Client: What surface does my 64-residue minibinder cover on its target, an Hpt domain protein from Oleidesulfovibrio?

Target sequence: MATRPMELPVFAPDEAAQHLGLRREDVLYLAGMFLQDVKAWRETLETVAVQPDLLRAAAHRLKGEAANLGAQALRAAAFALESAILSGSCRVQTEELRLALLAELEAFAQEMHDGWQGKEAGVSKVTD

Starting binder: MTEAERKEIEGWIRSLRYKAAIIRILERYVDDGYPAVREVLAELYRDFISDLEDLIRLLERAEQ

This is the structural model for those sequences.
Amino acid sequence: MATRPMELPVFAPDEAAQHLGLRREDVLYLAGMFLQDVKAWRETLETVAVQPDLLRAAAHRLKGEAANLGAQALRAAAFALESAILSGSCRVQTEELRLALLAELEAFAQEMHDGWQGKEAGVSKVTD
Amino acid sequence: MTEAERKEIEGWIRSLRYKAAIIRILERYVDDGYPAVREVLAELYRDFISDLEDLIRLLERAEQ
């Protein structure tokens, strides 16, 4: 089985903290707030799926929020969807990118849940 | 107003709340002299205004 190179991180809190000028715990707090909105983002992306202008706007906003969280894979998926709509890509390609964005949203949610559980195992320690 | 427009409005409100929360945290650090904070705040204020303008436009369209 081939091992692929590392893809973009699902969640890179230390890089986000450095970029924003925040402490790591502040980024974790913001990620927790965003996690409360994951269901609402999923519903938005589903509801606007066939309306390109609204879908592009949603992708654009999610790209910005993901950038501030260090959710690099999520940001890349949102950027790809936004770019595809702006360049006039067909509905098949756009739908594939929307589904990929939804998958990255769920991956972020899973990573935050794993990080929450890892908190009890000392994941919040400097040894990260 | 359509259901898609309703969900879009709800999404913009959530985005504004999220950015407001980041702004509130960053403002706590502005007095500590952390130099990156000013640049990030300026970017977030611009994005906040942009989100607000998009929300207003959507609401104006819904009001007709």

Consultant: It covers a mostly helical face, running from the target's T47 and L54, past charged D37, R61 and E65 and hydrophobic L30, M33 and F34, to a loop at G21 to R23. The binder's first helix makes most of the contacts. All structures and binding effects here are predictions from computer-modelled interfaces, not measurements.

Client: What happens with R14W, Y34V and V40I in the binder?

Consultant: This candidate is predicted to impair binding, so the start remains the working design. Originally, R14 lies against the target's D37 and A40 and hydrogen-bonds to T44, while loop residue Y34 meets target G21 and second-helix V40 meets target L20. The altered binder has no reliable placement, so its contacts cannot tell us which replacement is responsible.

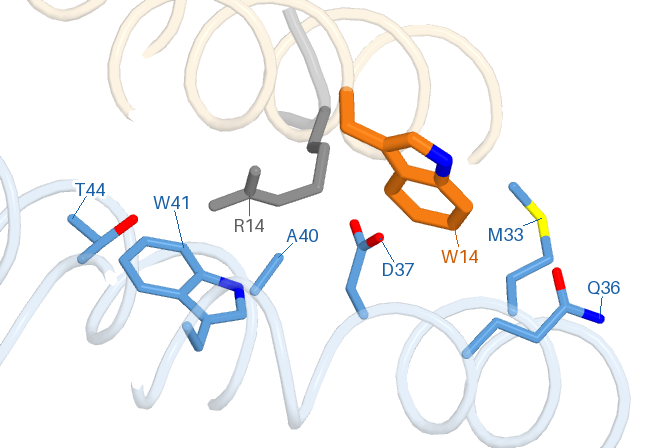
R14W near target D37, A40, W41 and T44, with the old side chain gray, the new one orange and target residues blue. Only one of the repeated predictions is pictured each time, with dashes for its possible hydrogen bonds; some don't hold up in repeat predictions, and the text doesn't count them.

Client: What about R17L?

Consultant: Predicted binding is essentially unchanged, and the replacement is not kept. R17, in the first helix, only grazes the target's M33 and D37, and leucine finds no lasting partner. The arginine seems to contribute little.

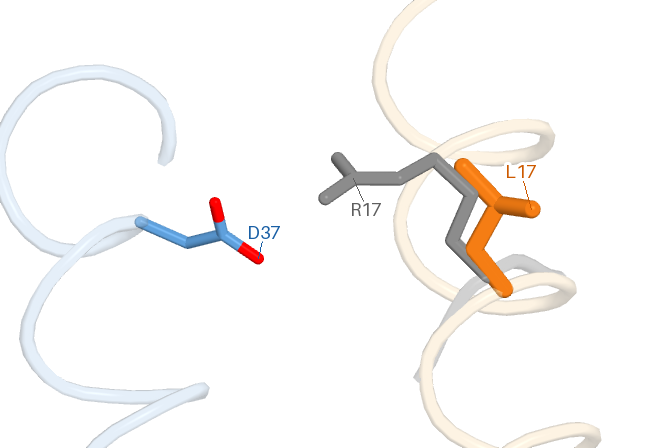
R17L beside target D37.

Client: And E3L?

Consultant: The modelled interface is about as good as before, so E3 stays. Near the binder's N-terminus, leucine rests against the target's T47, which glutamate only brushes, but that extra packing at the edge brings no evident gain.

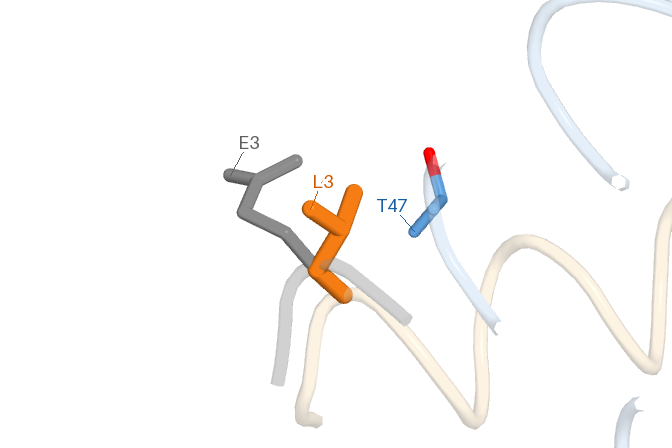
E3L beside target T47.

Client: How does Y18Q fare?

Consultant: Predicted binding is greatly improved, and this becomes the working design. Midway along the first helix, tyrosine sits against the target's L30, F34, E65 and L69. Glutamine keeps touching E65 and hydrogen-bonds to its backbone and to target N68. I infer that a slimmer, flexible amide suits these polar groups better than a bulky ring, despite the lost hydrophobic contacts.

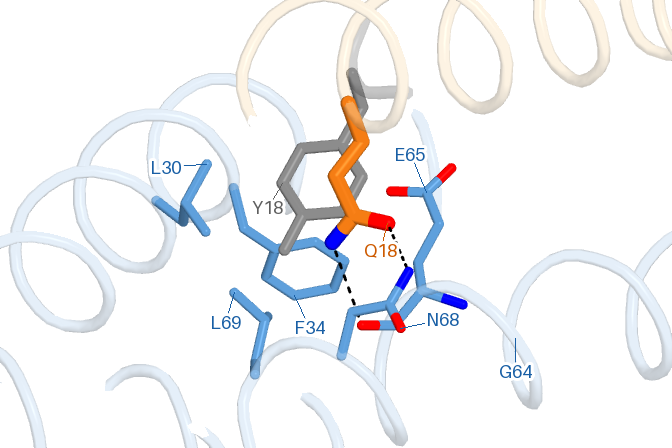
Y18Q among target L30, F34, E65, N68 and L69.

Client: What do S15T and I22G do together?

Consultant: They are predicted to impair binding severely, and neither is adopted. In the working design, S15 makes a backbone hydrogen bond with the target's E65, and I22 nestles against target L30 and N68. The candidate cannot be placed with confidence. Glycine removes that packing and tends to loosen helices, a plausible cause, though it is not tested alone.

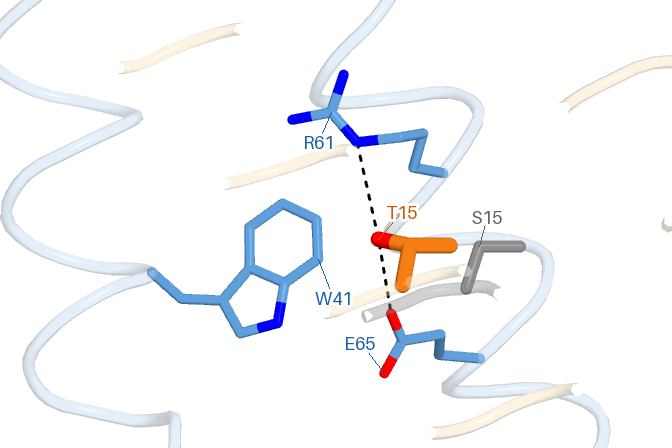
S15T near target W41, R61 and E65.

Client: And W12Y with S15T?

Consultant: The modelled interface improves, and both enter the working design. Tyrosine lies against the target's R61, as tryptophan does. Threonine retains the backbone hydrogen bond with target E65 and adds side-chain hydrogen bonding and packing there, plausibly by offering a methyl group alongside the hydroxyl. The credit is shared, but tolerance of T15 here points toward I22G as the previous candidate's problem.

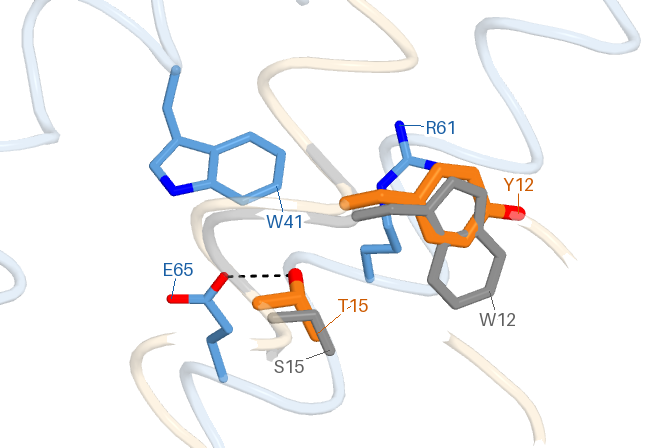
S15T and W12Y with target W41, R61 and E65.

Client: What follows from R14I and Q18Y?

Consultant: Predicted binding is sharply reduced, so the working design stands. Isoleucine keeps only the target's D37, losing arginine's contacts with A40, W41 and T44. Tyrosine returns to target L30 and L69 but gives up glutamine's hydrogen bonds to E65 and N68. That fits the earlier result at position 18, although the shorter reach at 14 may also matter.

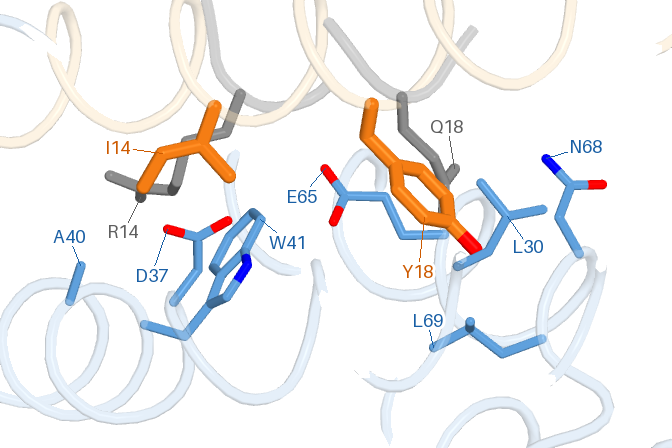
Q18Y and R14I with target L30, D37, A40, W41, E65 and N68.

Client: How about E3V, R28L and Y29M?

Consultant: The modelled interface deteriorates, and all three are dropped. V3 hardly reaches the target's T47, and L28 loses arginine's faint contact with target D26. Late in the first helix, Y29 lies along target L22, R23 and D26, hydrogen-bonding to D26; methionine touches G21 and L22 instead. Losing the hydroxyl is a reasonable suspect.

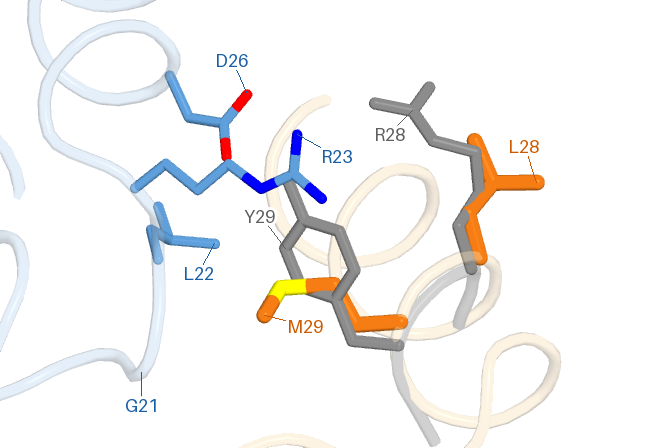
Y29M and R28L near target G21, L22, R23 and D26.

Client: Does D32N make a difference?

Consultant: Predicted binding stays about level, and D32 is retained. Neither side chain holds a contact with the target from this end of the first helix. Contacts shift elsewhere, with no net benefit.

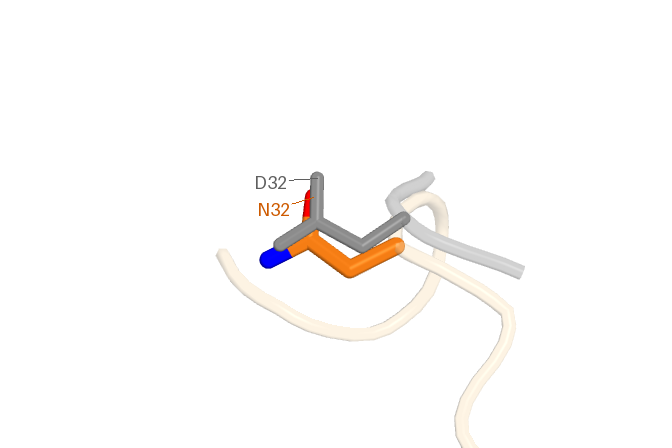
D32N, with no target residue close enough to be drawn.

Client: What about Y12F?

Consultant: It leaves predicted binding much the same, so Y12 stays. Both rings lie against the target's R61, suggesting that the aromatic face, a good partner for arginine, matters more than the hydroxyl.

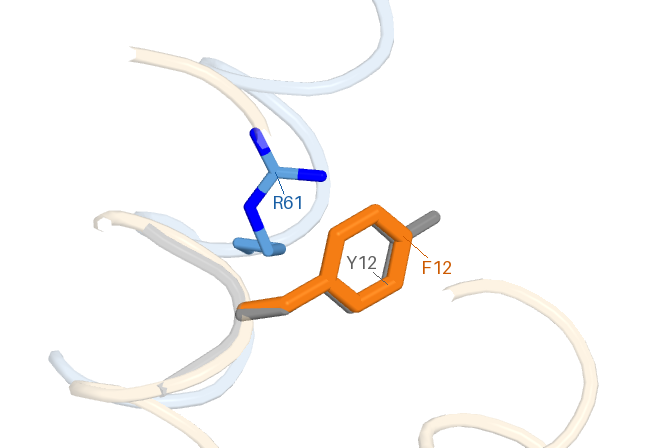
Y12F beside target R61.

Client: And A4V, Y12R and V40M?

Consultant: Together they are predicted to impair binding and are set aside. V4 makes firmer contact than alanine with the target's Q51 and L54, and M40 meets target L20 just as valine does. R12 still touches target R61 but brings positive charges together. Repulsion is the likeliest explanation, though it is not isolated.

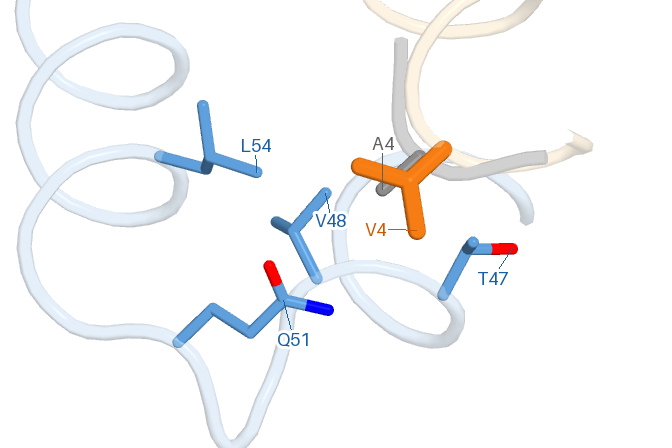
A4V among target T47, V48, Q51 and L54.

Client: What comes of E8A with R14M?

Consultant: Predicted binding is improved, and the working design takes both. In the first helix, A8 settles against the target's L54, which glutamate only skims. M14 preserves packing with target D37, A40 and W41, while losing the hydrogen bond to T44. Meanwhile, binder Y12 gains a hydrogen bond to target R61, and binder Q18 exchanges the backbone of target E65 for that of L30. Nonpolar side chains may fit these spots more comfortably, but neither replacement can take sole credit.

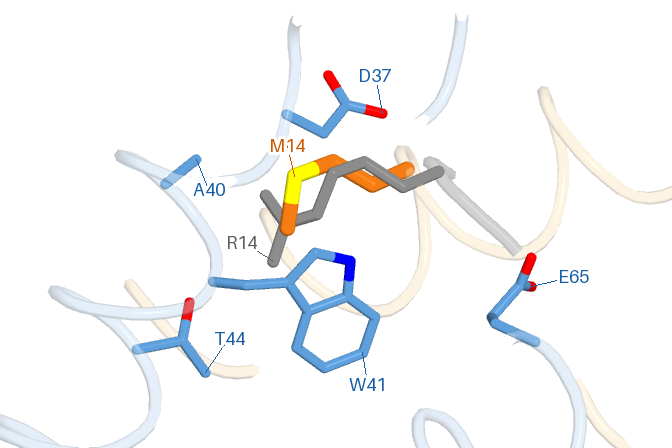
R14M with target D37, A40, W41 and T44.

Client: How do K7F and I22V fare?

Consultant: The modelled interface deteriorates, so neither is carried forward. Phenylalanine covers the target's E43, T44 and T47 but cannot reproduce lysine's salt bridge to E43. Valine, a carbon shorter than isoleucine, keeps target L30 and loses N68. Either loss could account for the decline.

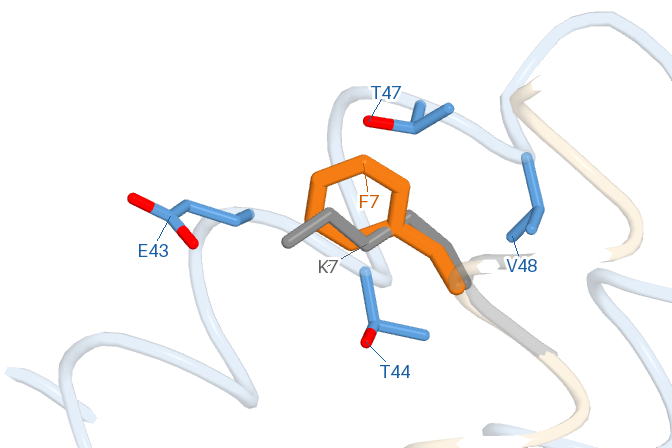
K7F against target E43, T44, T47 and V48.

Client: What about M14Y and R17M?

Consultant: Predicted binding is reduced, and the working design is unaltered. Y14 touches the target's D37 and A40 but loses W41, while M17 remains marginal, just brushing target M33. Since R17L makes little difference, I suspect the rigid ring at 14 fits less well than methionine.

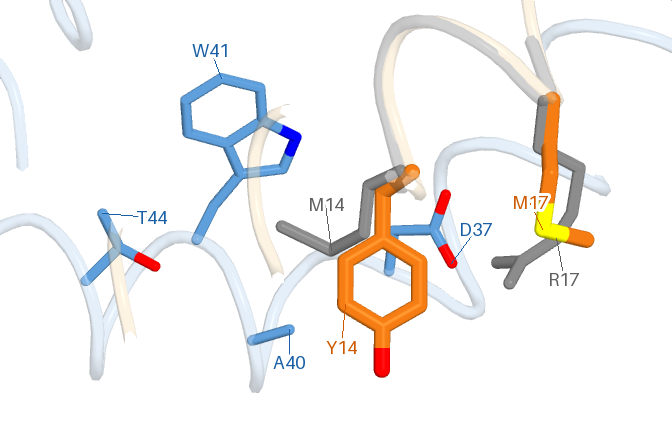
M14Y and R17M near target D37, A40, W41 and T44.

Client: And E5D with Y29W?

Consultant: This pair is predicted to impair binding and is not kept. Either acid at position 5 scarcely touches the target's L54. Tryptophan contacts only target R23, giving up tyrosine's packing with L22 and D26 and its hydrogen bonds to R23 and D26. Aromatic character alone seems insufficient here.

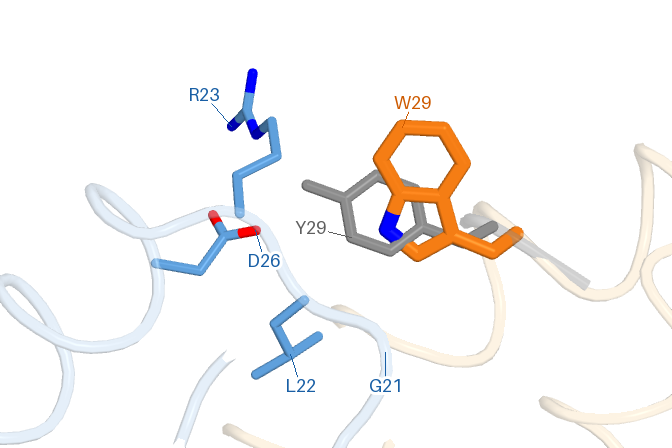
Y29W near target G21, L22, R23 and D26.

Client: What happens with Q18I, I22V and Y29K?

Consultant: The modelled interface deteriorates badly, and all are discarded. I18 touches the target's M33, F34 and E65 but cannot make glutamine's hydrogen bond to the L30 backbone. V22 again loses target N68. K29 leaves tyrosine's partners to pack and hydrogen-bond at target G21. With all three sites disturbed, the blame cannot be divided.

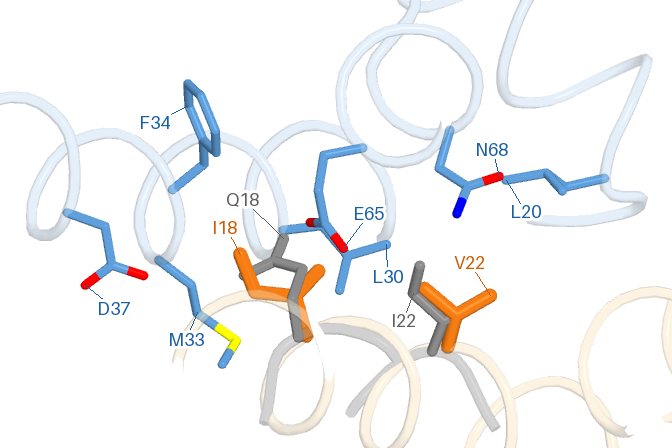
Q18I and I22V among target L30, M33, F34, E65 and N68.

Client: How about E10I and Y12R?

Consultant: Predicted binding is greatly reduced, so the working design holds. Position 10 has no stable target contact with either residue. R12 loses tyrosine's hydrogen bond to the target's R61 and again puts like charges together. That recurrence supports repulsion, although E10I could also affect the binder's own helix.

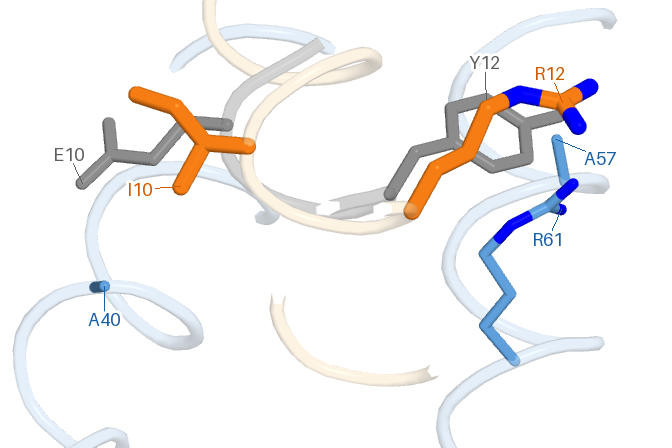
Y12R and E10I near target A40, A57 and R61.

Client: And A8Y with Y29Q?

Consultant: They are predicted to impair binding strongly, and neither is retained. Y8 extends alanine's contact with the target's L54 to A57. Q29 hydrogen-bonds to the backbone of target G21 but abandons L22, R23 and D26. Losing Y29 again accompanies a decline, though added bulk at 8 may contribute.

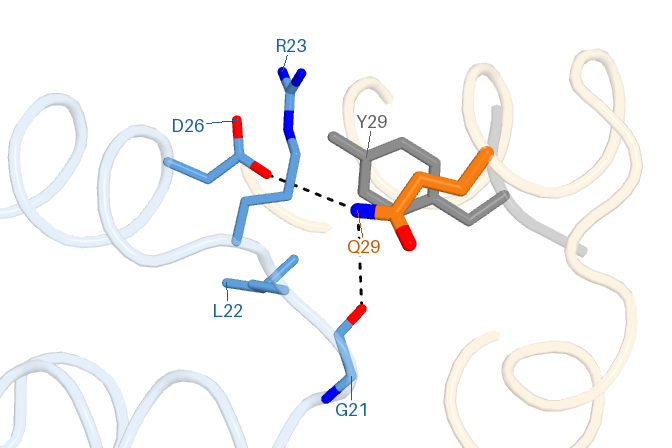
Y29Q near target G21, L22, R23 and D26.

Client: What do G11S, K19L and D51I do?

Consultant: The modelled interface improves, and all three join the working design. In the first helix, G11 is only just within reach of the target's R61; serine hydrogen-bonds to it and fits against W41 and T44. L19 trades a glancing contact with target E65 for one with N68, and second-helix I51 stays as marginal to target R61 as aspartate. Binder L58 also gains contact with target L54. Serine filling a small gap is the most visible explanation, but the replacements are not separated.

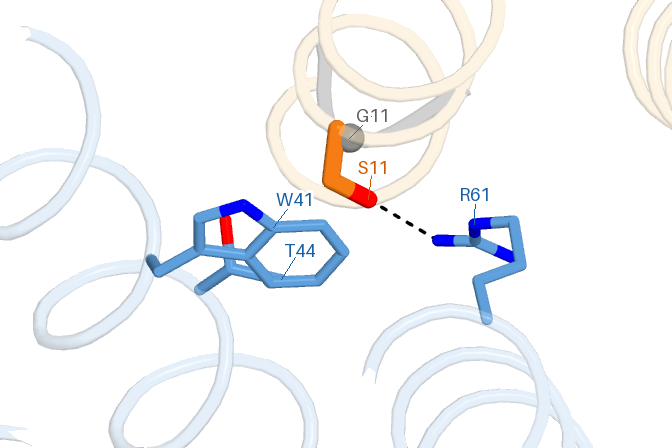
G11S among target W41, T44 and R61.

Client: Which design is best overall?

Consultant: That one, with E8A, G11S, W12Y, R14M, S15T, Y18Q, K19L and D51I. Its predicted binding is far better than the start's, and its interface is modelled with confidence.

Final binder: MTEAERKAIESYIMTLRQLAAIIRILERYVDDGYPAVREVLAELYRDFISILEDLIRLLERAEQ

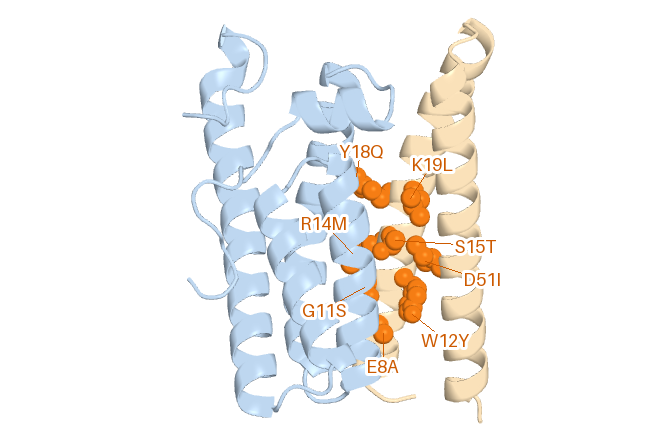
The whole final complex, with the target pale blue, the binder pale orange and side chains that differ from the start as orange spheres.

Client: So what does this target want from a binder?

Consultant: The predictions favor a helix that mixes snug packing with well-placed polar groups. The clearest preference is glutamine over tyrosine at binder position 18, where an amide can reach the target's backbone.

The other preferences rest mainly on combined replacements. Around the target's R61 and E65, the predictions favor small hydroxyl-bearing side chains at binder positions 11 and 15 and an aromatic ring at 12. They favor flexible methionine at 14 against target D37, A40 and W41, lysine at 7 opposite target E43, and alanine at 8 beside target L54. Farther along, isoleucine at 22 spans target L30 and N68, and tyrosine at 29 hydrogen-bonds to target R23 and D26. Single replacements at binder positions 3, 17 and 32 make little difference.

The predictions argue against a positive charge at 12, large rings at 14 or 18, shortening the side chain at 22, and giving up K7 or Y29. Extra hydrophobic contact is no reliable gain when it costs a hydrogen bond or salt bridge.